# Antibody mutations against a DUF4936 family protein

The target is a DUF4936 family protein from unclassified Roseateles.

Target sequence: MSQTTETVELYVYYKLDPAQAEEARRAFDLGFAAGVRLLQRQDSGADGSGSTLLTWMEIYRGPKEAVFALEAQVAQALAPFITAARHQECFRPLMPGMPSMPLTPVEPQDFTKP

Starting antibody, each chain numbered sequentially: VH: QVQLVESGPGRVKPSQTLSLTCTVSGDSINNGAILWNWIRQPAGKELEWIGRINVYGRTSYNPSLKSRVTISVDRSKNEFSLTLNSVTAADTAVYFCGRMEQTEGISYWGQGTLVTVSS VL: AIQMTQSPSTLSASVGDRVTITCRASQDLMFDLAWYQQKPGKAPKLLIYDAYKLQSGVPTRFSGSGSGTEFTLTISSLQPDDFASYYCQQDFEGSTFGRGTKVEIK

The two are predicted to dock like this:
Amino acid sequence: MSQTTETVELYVYYKLDPAQAEEARRAFDLGFAAGVRLLQRQDSGADGSGSTLLTWMEIYRGPKEAVFALEAQVAQALAPFITAARHQECFRPLMPGMPSMPLTPVEPQDFTKP
Amino acid sequence: QVQLVESGPGRVKPSQTLSLTCTVSGDSINNGAILWNWIRQPAGKELEWIGRINVYGRTSYNPSLKSRVTISVDRSKNEFSLTLNSVTAADTAVYFCGRMEQTEGISYWGQGTLVTVSS
Amino acid sequence: AIQMTQSPSTLSASVGDRVTITCRASQDLMFDLAWYQQKPGKAPKLLIYDAYKLQSGVPTRFSGSGSGTEFTLTISSLQPDDFASYYCQQDFEGSTFGRGTKVEIK
Repeated sequence: MSQTTETVELYVYYKLDPAQAEEARRAFDLGFAAGVRLLQRQDSGADGSGSTLLTWMEIYRGPKEAVFALEAQVAQALAPFITAARHQECFRPLMPGMPSMPLTPVEPQDFTKP
Repeated sequence: QVQLVESGPGRVKPSQTLSLTCTVSGDSINNGAILWNWIRQPAGKELEWIGRINVYGRTSYNPSLKSRVTISVDRSKNEFSLTLNSVTAADTAVYFCGRMEQTEGISYWGQGTLVTVSS
Repeated sequence: AIQMTQSPSTLSASVGDRVTITCRASQDLMFDLAWYQQKPGKAPKLLIYDAYKLQSGVPTRFSGSGSGTEFTLTISSLQPDDFASYYCQQDFEGSTFGRGTKVEIK
């Protein structure tokens, strides 16, 4: 496989009604659980009106084009259950591919190396 | 190009039901990544979100209007509609429909239609 | 329901001024806030979404900032076309618009 593009991390979050969560989770698990992390915000917001909407976060890692293609498939699969905006934040790693120092007989433990 | 046009009666009597339709052209309403909104604005006042619907019929409504509002979609006509029951003079406003991609705000709006609630 | 407090309600300014409009939310919105411009008799126009992302076709003199409960729309150098009303919108839970800020010629 070609290894030709830098990876990104894409974070996608949205609100959903708890009543839809079980079916939304099932739809997600059918095709995406191995490739996308799905998280629920702990202490999802409540207000004085008694709202209990959940906040979910999806995390994608990989080449940019592949990540956005996969996100579109997830969005389509979850669309029947959600009427909230899907907010996206895309990040690049901050540790660019600097030339690595040669590792010599010493046992270096520098985890910041590219 | 995408166009949204509101249609319906310009005048509704108090206690009756207001019904509006938004006709979408230049785009298909059958896109699952789009949220279809209704917004209103009384003369000289702030915008008020009424609710939204997706192509699958899932709705979200403004809590202050939820007991009186229904939004529906007609996929075959490329339209979505608003019904507001038991209207009063406070419901007099310009009503807008809006198209929102899930990753953005409401980027396409109809031109608005004035609905007056009076005897 | 999330309450939005927009200030000021009216702002008088001259061409070339830096204009700042603020929205405050009753709870944490993360980045789920949009800004709209509206001229009399017209539909609103989206300027900013997700607090800071500029909508395509909007001049770069418009910028958005903030997160959580406090958000700001800035016009770096006011132009004649910018005299209008401005509204923020939260879309974090349901949706609520601010009461608007009318930017008038001084």

Every structure and effect on binding here is computed from a model of the interface, not measured.

## Heavy Ser60Ala/light Tyr52Phe/light Phe92Ile

The starting antibody is the first template. Its heavy Ser60 grazes target Thr83, light Tyr52 hydrogen-bonds to target Glu89, and light Phe92 rests against target Lys15.

This variant ranks worse and yields no reliable bound structure, so the template stays. Removing the tyrosine hydroxyl or the ring beside Lys15 could be costly, but the effects cannot be separated.

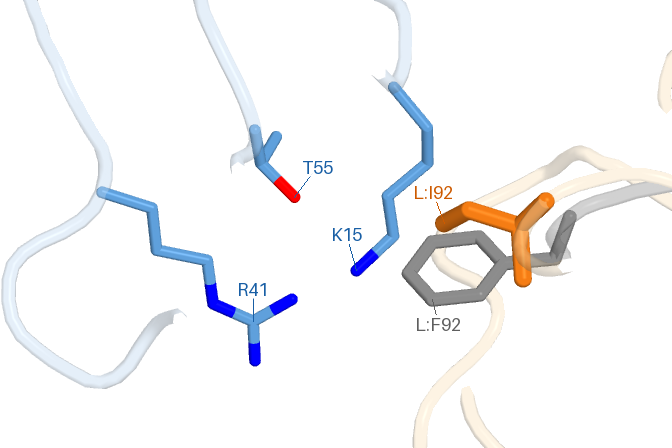
Light Phe92Ile near target Lys15, Arg41 and Thr55, with the old side chain gray, the new one orange and target residues blue. In every panel, a dashed line is a polar contact in that particular model; the discussion ignores those that don't recur across predictions.

## Heavy Ala33Leu

Heavy Ala33, in CDR-H1, has no consistent contact with the target.

Leucine is predicted to improve binding greatly, and the variant becomes the template. The new side chain lies against Ala75 and Gln76 on a target helix, although heavy Gln102 loses its hydrogen bond to the backbone of target Ala84. A side chain larger than alanine may suit this spot, whether through contact or by shaping the loop.

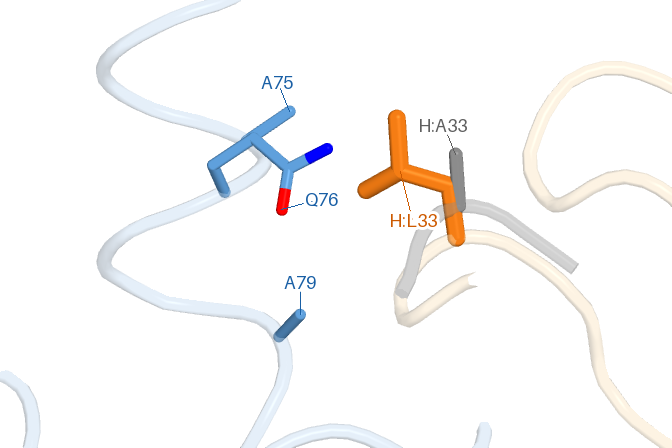
Heavy Ala33Leu beside target Ala75, Gln76 and Ala79.

## Heavy Tyr56Val/heavy Arg58Tyr/light Asp32Glu

In CDR-H2, heavy Tyr56 covers target Ala79 and Pro80, while heavy Arg58 touches Thr83 and hydrogen-bonds to Gln20 and the Pro80 backbone. Light Asp32 forms a salt bridge with target Lys15 and a hydrogen bond with His87.

The variant ranks far worse and is dropped. Its placement on the target is uncertain. Valine lacks the broad ring, and tyrosine cannot reproduce arginine's several hydrogen-bond donors, so a disrupted CDR-H2 patch is one plausible cause.

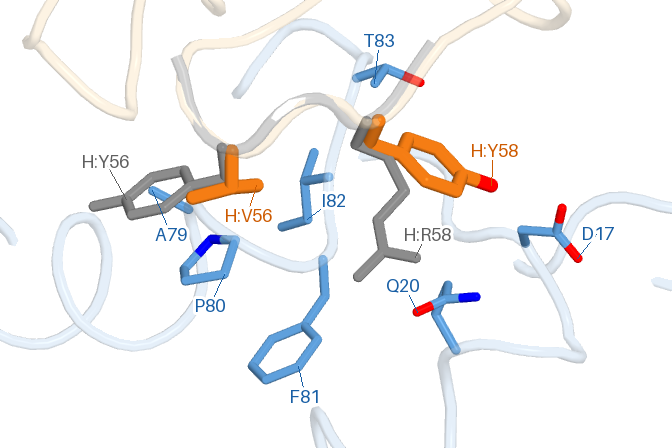
Heavy Arg58Tyr/Tyr56Val, laid onto the template's pose, near target Gln20, Ala79, Pro80 and Thr83.

## Heavy Ser60Ala

Heavy Ser60 makes only glancing contact with target Thr83.

Its mutation alone leaves the ranking essentially unchanged, and the template is retained. Alanine brushes Thr83 just as serine does, suggesting that the hydroxyl contributes little. Elsewhere, light Glu93 gains a hydrogen bond to target Ser51, and heavy Arg52 stops resting on Thr83.

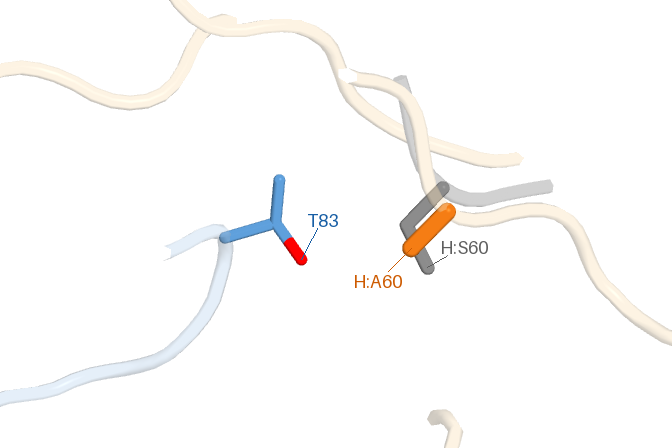
Heavy Ser60Ala next to target Thr83.

## Heavy Thr103Ser

Heavy Thr103, in CDR-H3, sits against Gln88 on a target strand.

Serine is predicted to impair binding, so threonine stays. The smaller residue leaves Gln88 and only skims target Arg86, while heavy Met100 loses contact with target Ala85. Threonine's methyl group may help seat the loop against the target.

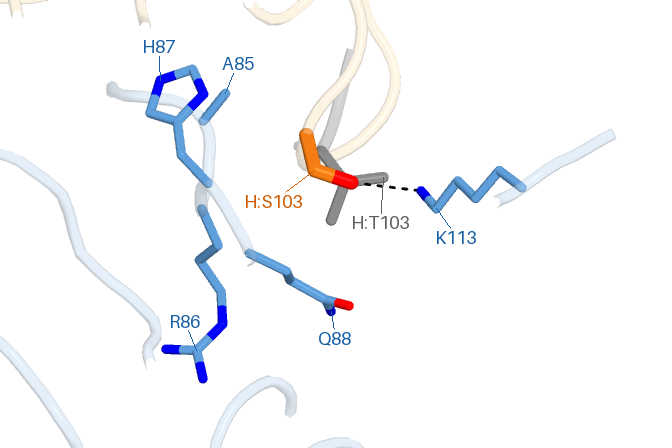
Heavy Thr103Ser near target Ala85, Arg86, His87 and Gln88.

## Heavy Thr59Ile/light Asp32Glu/light Phe92Tyr

Heavy Thr59 lies just within reach of target Thr83. Light Asp32 engages target Lys15 and His87, and light Phe92 also leans on Lys15.

Together these mutations rank worse and are set aside. Light Glu32 keeps the aspartate's interactions and reaches target Tyr13, light Tyr92 adds a hydrogen bond to target Arg41, and heavy Ile59 remains marginal. These contacts do not explain the decline.

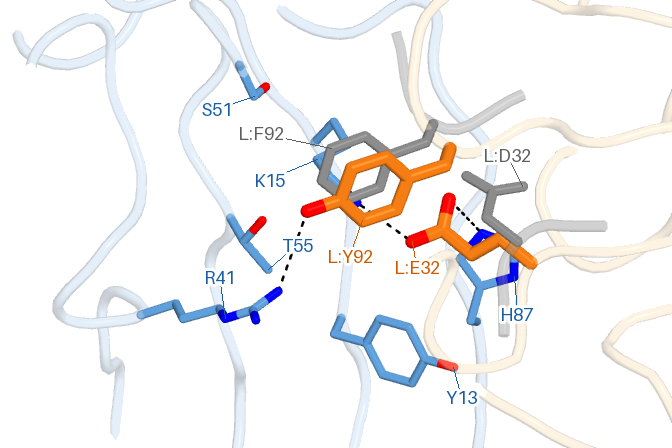
Light Asp32Glu/Phe92Tyr among target Tyr13, Lys15, Arg41 and His87.

## Heavy Val55Ala/heavy Gln102Val

Heavy Val55 has no lasting target contact. Heavy Gln102 lies against target Arg86, and their backbones share a hydrogen bond.

The pair is predicted to improve binding and enters the template. Heavy Val102 preserves both interactions, Ala55 stays clear of the target, and light Asp28 loses a salt bridge to target Arg41. Valine favors an extended backbone and might steady the pairing with Arg86, but neither mutation can be credited individually.

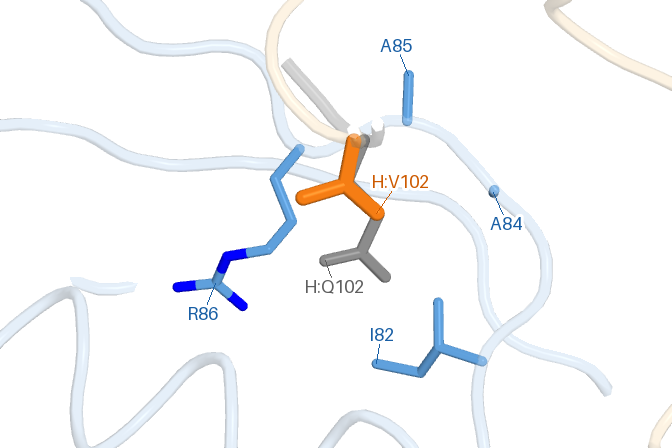
Heavy Gln102Val near target Ile82, Ala84, Ala85 and Arg86.

## Light Phe31Ala

Light Phe31, in CDR-L1, only brushes target Tyr13.

With alanine the variant ranks about level, so the template stands. The faint contact persists without the ring, which suggests that this large side chain adds little to the interface.

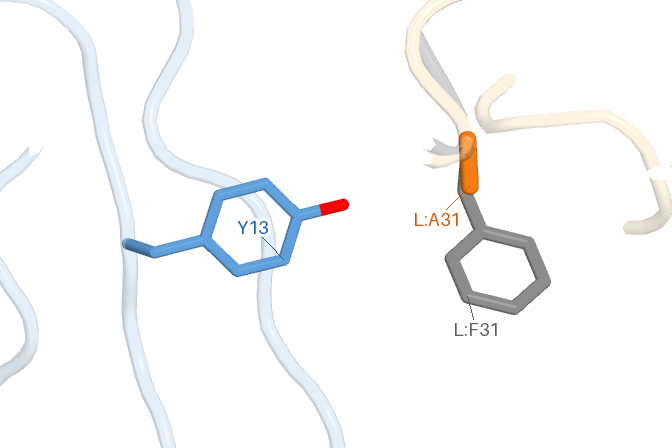
Light Phe31Ala beside target Tyr13.

## Heavy Gly32Ser/heavy Met100Gln/heavy Thr103Ser

Heavy Gly32 skims target Gln76 and Ala79, heavy Met100 rests on Ala85, and heavy Thr103 meets Gln88.

This combination ranks worse and is not kept. Heavy Ser32 remains peripheral and Gln100 hardly reaches Ala85. Heavy Ser103 now hydrogen-bonds to target Gln88 and the Arg86 backbone, but heavy Leu35 loses contact with Ala84. Since Thr103Ser ranks worse alone, it may contribute here despite its new bonds.

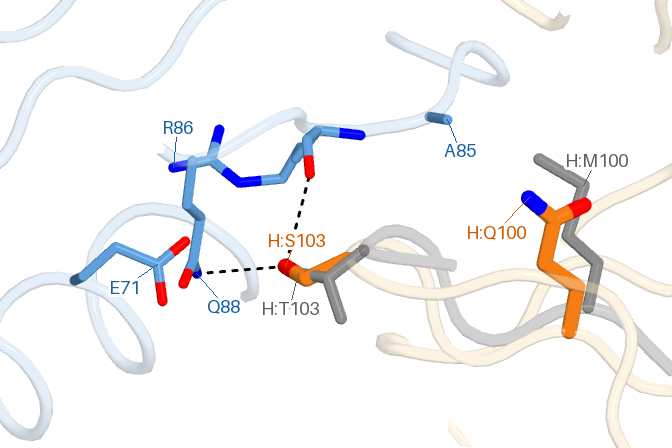
Heavy Thr103Ser/Met100Gln near target Glu71, Ala85, Arg86 and Gln88.

## Heavy Tyr56Arg/light Asp28Phe/light Asp50Asn

Heavy Tyr56 spans target Ala79 and Pro80. Light Asp28 has no steady partner, while light Asp50 in CDR-L2 touches and hydrogen-bonds to target His87.

The mutations are predicted to impair binding severely, and the template is unchanged. Heavy Arg56 holds only Pro80, light Phe28 finds no contact, and light Asn50 trades His87 for the Gln88 backbone. Losing both the aromatic cover and the carboxylate beside histidine probably outweighs new contacts from heavy Asn54 to target Pro80 and Thr83.

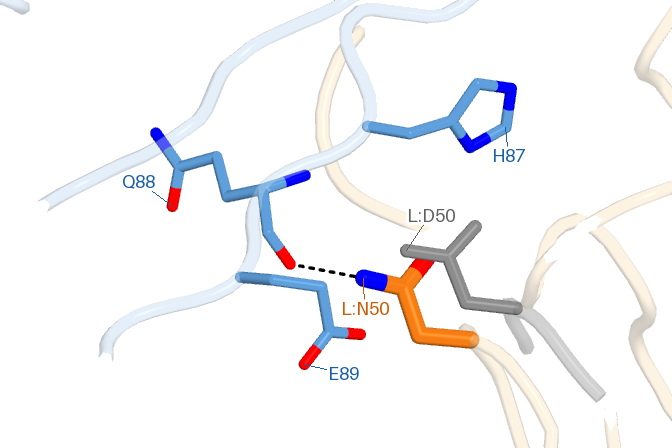
Light Asp50Asn beside target His87, Gln88 and Glu89.

## Light Asp50Arg

The carboxylate of light Asp50 is a hydrogen-bond partner for target His87.

Reversing its charge ranks worse, so aspartate remains. Arginine lies along target His87 and Gln88 and bonds to the Gln88 backbone, while light Lys53 loses its own bond to that backbone. As with asparagine, the His87 hydrogen bond disappears, suggesting that the histidine prefers an acidic partner here.

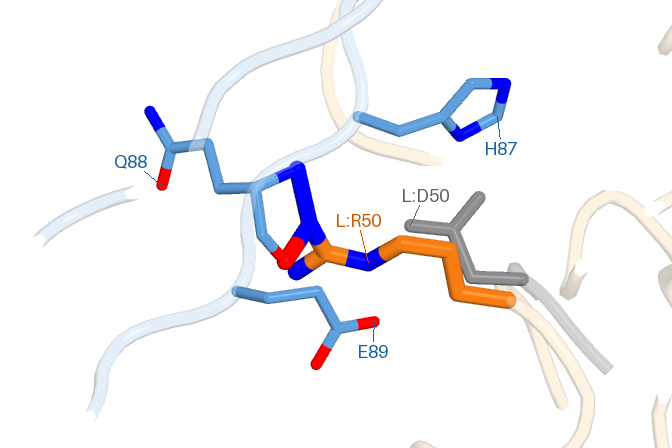
Light Asp50Arg against target His87, Gln88 and Glu89.

## Heavy Leu33Asn

Heavy Leu33 nestles against target Ala75 and Gln76.

Asparagine makes no appreciable difference to the ranking, and leucine is kept. Yet heavy Asn33 has no steady target contact, so hydrophobic packing alone cannot readily explain leucine's large advantage over alanine. These similarly sized residues might both support a favorable loop shape.

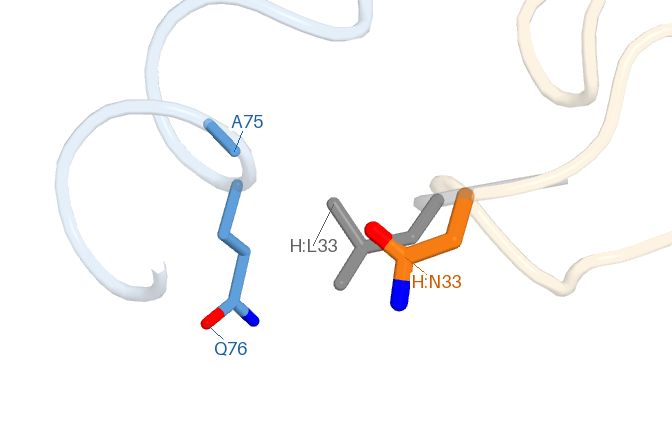
Heavy Leu33Asn near target Ala75 and Gln76.

## Heavy Tyr56Asp

The ring of heavy Tyr56 lies over target Ala79 and Pro80, where a helix gives way to a loop.

Aspartate is predicted to impair binding and is discarded. It retains Pro80 but loses Ala79. This nonpolar patch probably favors a broad aromatic face over a charged group, consistent with the poor ranking of the variants carrying valine or arginine here.

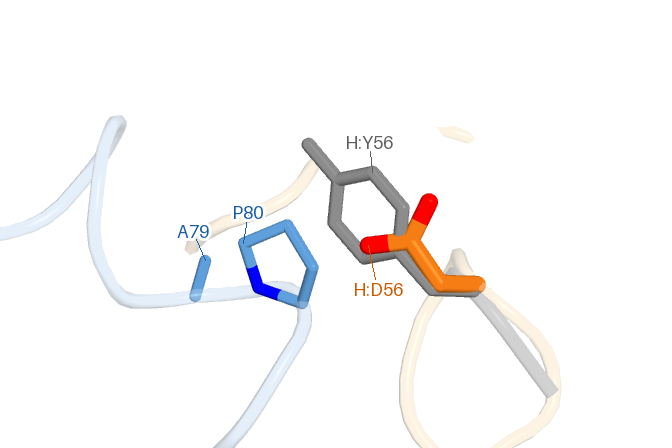
Heavy Tyr56Asp at target Ala79 and Pro80, with the template laid onto the variant's pose.

## Light Phe31Leu

Light Phe31 sits at the fringe of the interface, near target Tyr13.

The leucine variant ranks much like the template and does not replace it. Light Leu31 touches target Glu89 and its backbone hydrogen-bonds to Tyr13, while heavy Arg52 loses packing against Thr83. With alanine also neutral, this position appears tolerant of different sizes.

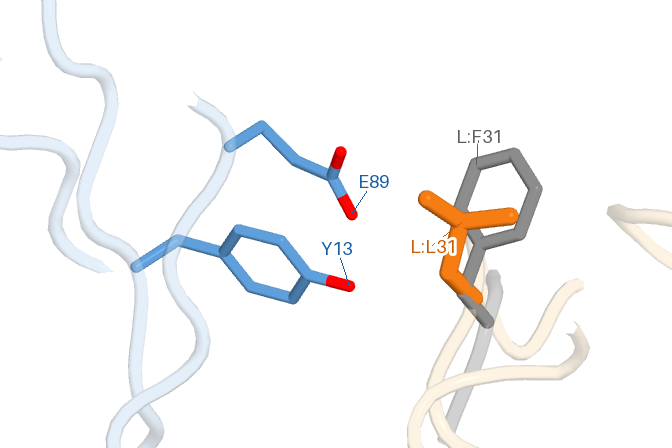
Light Phe31Leu with target Tyr13 and Glu89.

## Heavy Arg52Lys/heavy Arg58Asp/heavy Thr103Tyr

Heavy Arg52 touches target Thr83 and hydrogen-bonds to its backbone. Heavy Arg58 bonds to Gln20 and the Pro80 backbone while lying against Phe81 and Thr83. Heavy Thr103 contacts Gln88.

The variant ranks far worse, with no dependable bound arrangement, and is abandoned. Aspartate lacks arginine's reach and hydrogen-bond donors, and tyrosine may crowd CDR-H3, though no single mutation can be blamed.

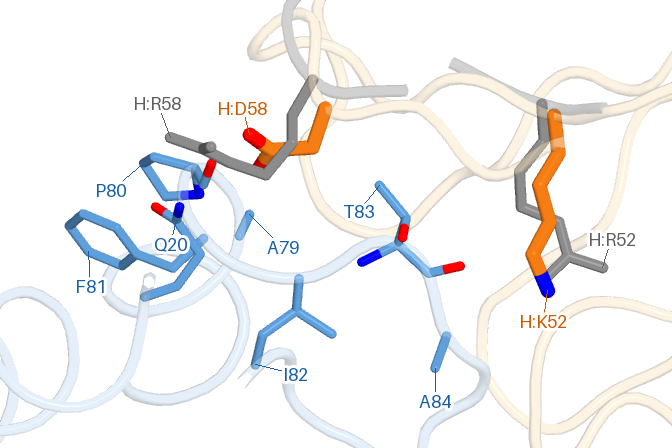
Heavy Arg58Asp/Arg52Lys, laid onto the template's pose, near target Gln20, Pro80, Phe81 and Thr83.

## Light Asp32Ala

Light Asp32 forms a salt bridge to target Lys15, and both touches and hydrogen-bonds to His87.

Alanine is predicted to improve binding, giving a new template. It keeps only the packing against His87. Light Asp91 gains a hydrogen bond from its backbone to His87, light Phe31 meets target Glu89, and heavy Arg58 reaches Ile82, while heavy Arg52 loses its Thr83 backbone bond.

Burying a carboxylate here may cost more than its bonds return. That would also fit the lower ranking of both variants containing light Glu32.

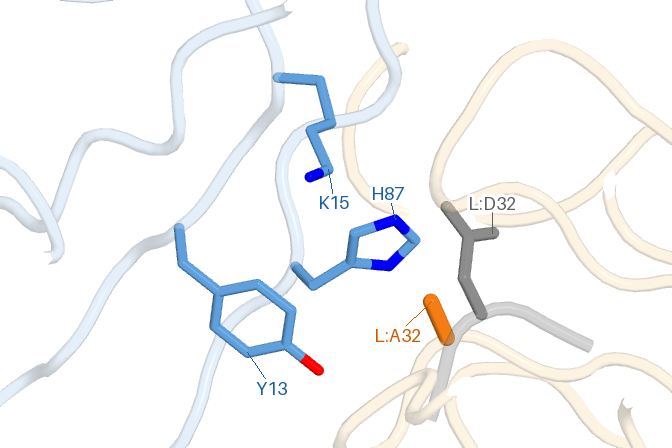
Light Asp32Ala near target Tyr13, Lys15 and His87.

## Heavy Ser60Ala/heavy Met100Gln/light Phe31Ala

Heavy Ser60 grazes target Thr83, and heavy Met100 rests on Ala85. Light Phe31 now touches target Glu89 and hydrogen-bonds to Tyr13 through its backbone.

This variant ranks better and becomes the template. Light Ala31 keeps the backbone bond but releases Glu89, while heavy Ala60 and Gln100 make only faint contacts. Light Asp50 gains a bond to the target Gln88 backbone, and light Phe92 reaches Tyr14.

Each alanine mutation is neutral alone in earlier templates, and Met100Gln appears in a lower-ranked combination. The gain may therefore depend on context, perhaps through closer seating of the light chain.

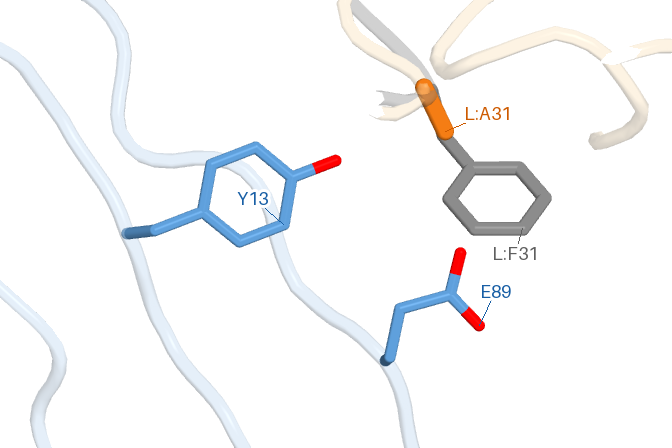
Light Phe31Ala near target Tyr13 and Glu89.

## The resulting antibody

The best design carries heavy Ala33Leu/Val55Ala/Ser60Ala/Met100Gln/Gln102Val and light Phe31Ala/Asp32Ala. It ranks far better than the start, and its interface is predicted with confidence.

Final sequence: VH: QVQLVESGPGRVKPSQTLSLTCTVSGDSINNGLILWNWIRQPAGKELEWIGRINAYGRTAYNPSLKSRVTISVDRSKNEFSLTLNSVTAADTAVYFCGRQEVTEGISYWGQGTLVTVSS VL: AIQMTQSPSTLSASVGDRVTITCRASQDLMAALAWYQQKPGKAPKLLIYDAYKLQSGVPTRFSGSGSGTEFTLTISSLQPDDFASYYCQQDFEGSTFGRGTKVEIK

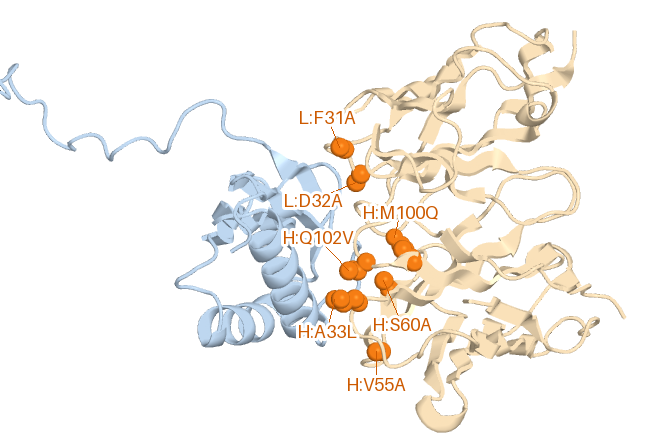
The final complex, with the target pale blue, the antibody pale orange and the mutated side chains as orange spheres.

## What the predictions favor for this target

Along the target's helix and adjoining loop, the predictions favor a medium-sized residue at heavy 33, an aromatic ring at heavy 56 over Ala79 and Pro80, and arginine at heavy 58 reaching Gln20 and the Pro80 backbone. Support for that arginine comes from its contacts and from combined mutations. Heavy Asn54 adds bonds to the target backbone at Ala79 and Ile82.

From target Arg86 to Glu89, they favor backbone pairing at heavy 102, where valine fits, and threonine at heavy 103. Target His87 is best served by aspartate at light 50 and a small, uncharged residue at light 32. Light Tyr52 bonds to Glu89 and light Phe92 covers Tyr13 through Lys15, though neither is tested alone. Light 31 and heavy 60 tolerate alanine.

The changes to avoid are a charge at heavy 56, serine at heavy 103, a positive charge at light 50 and an acid at light 32. Extra hydrogen bonds are an unreliable guide here: several variants gain them and rank worse, while giving up the salt bridge to target Lys15 accompanies a predicted improvement.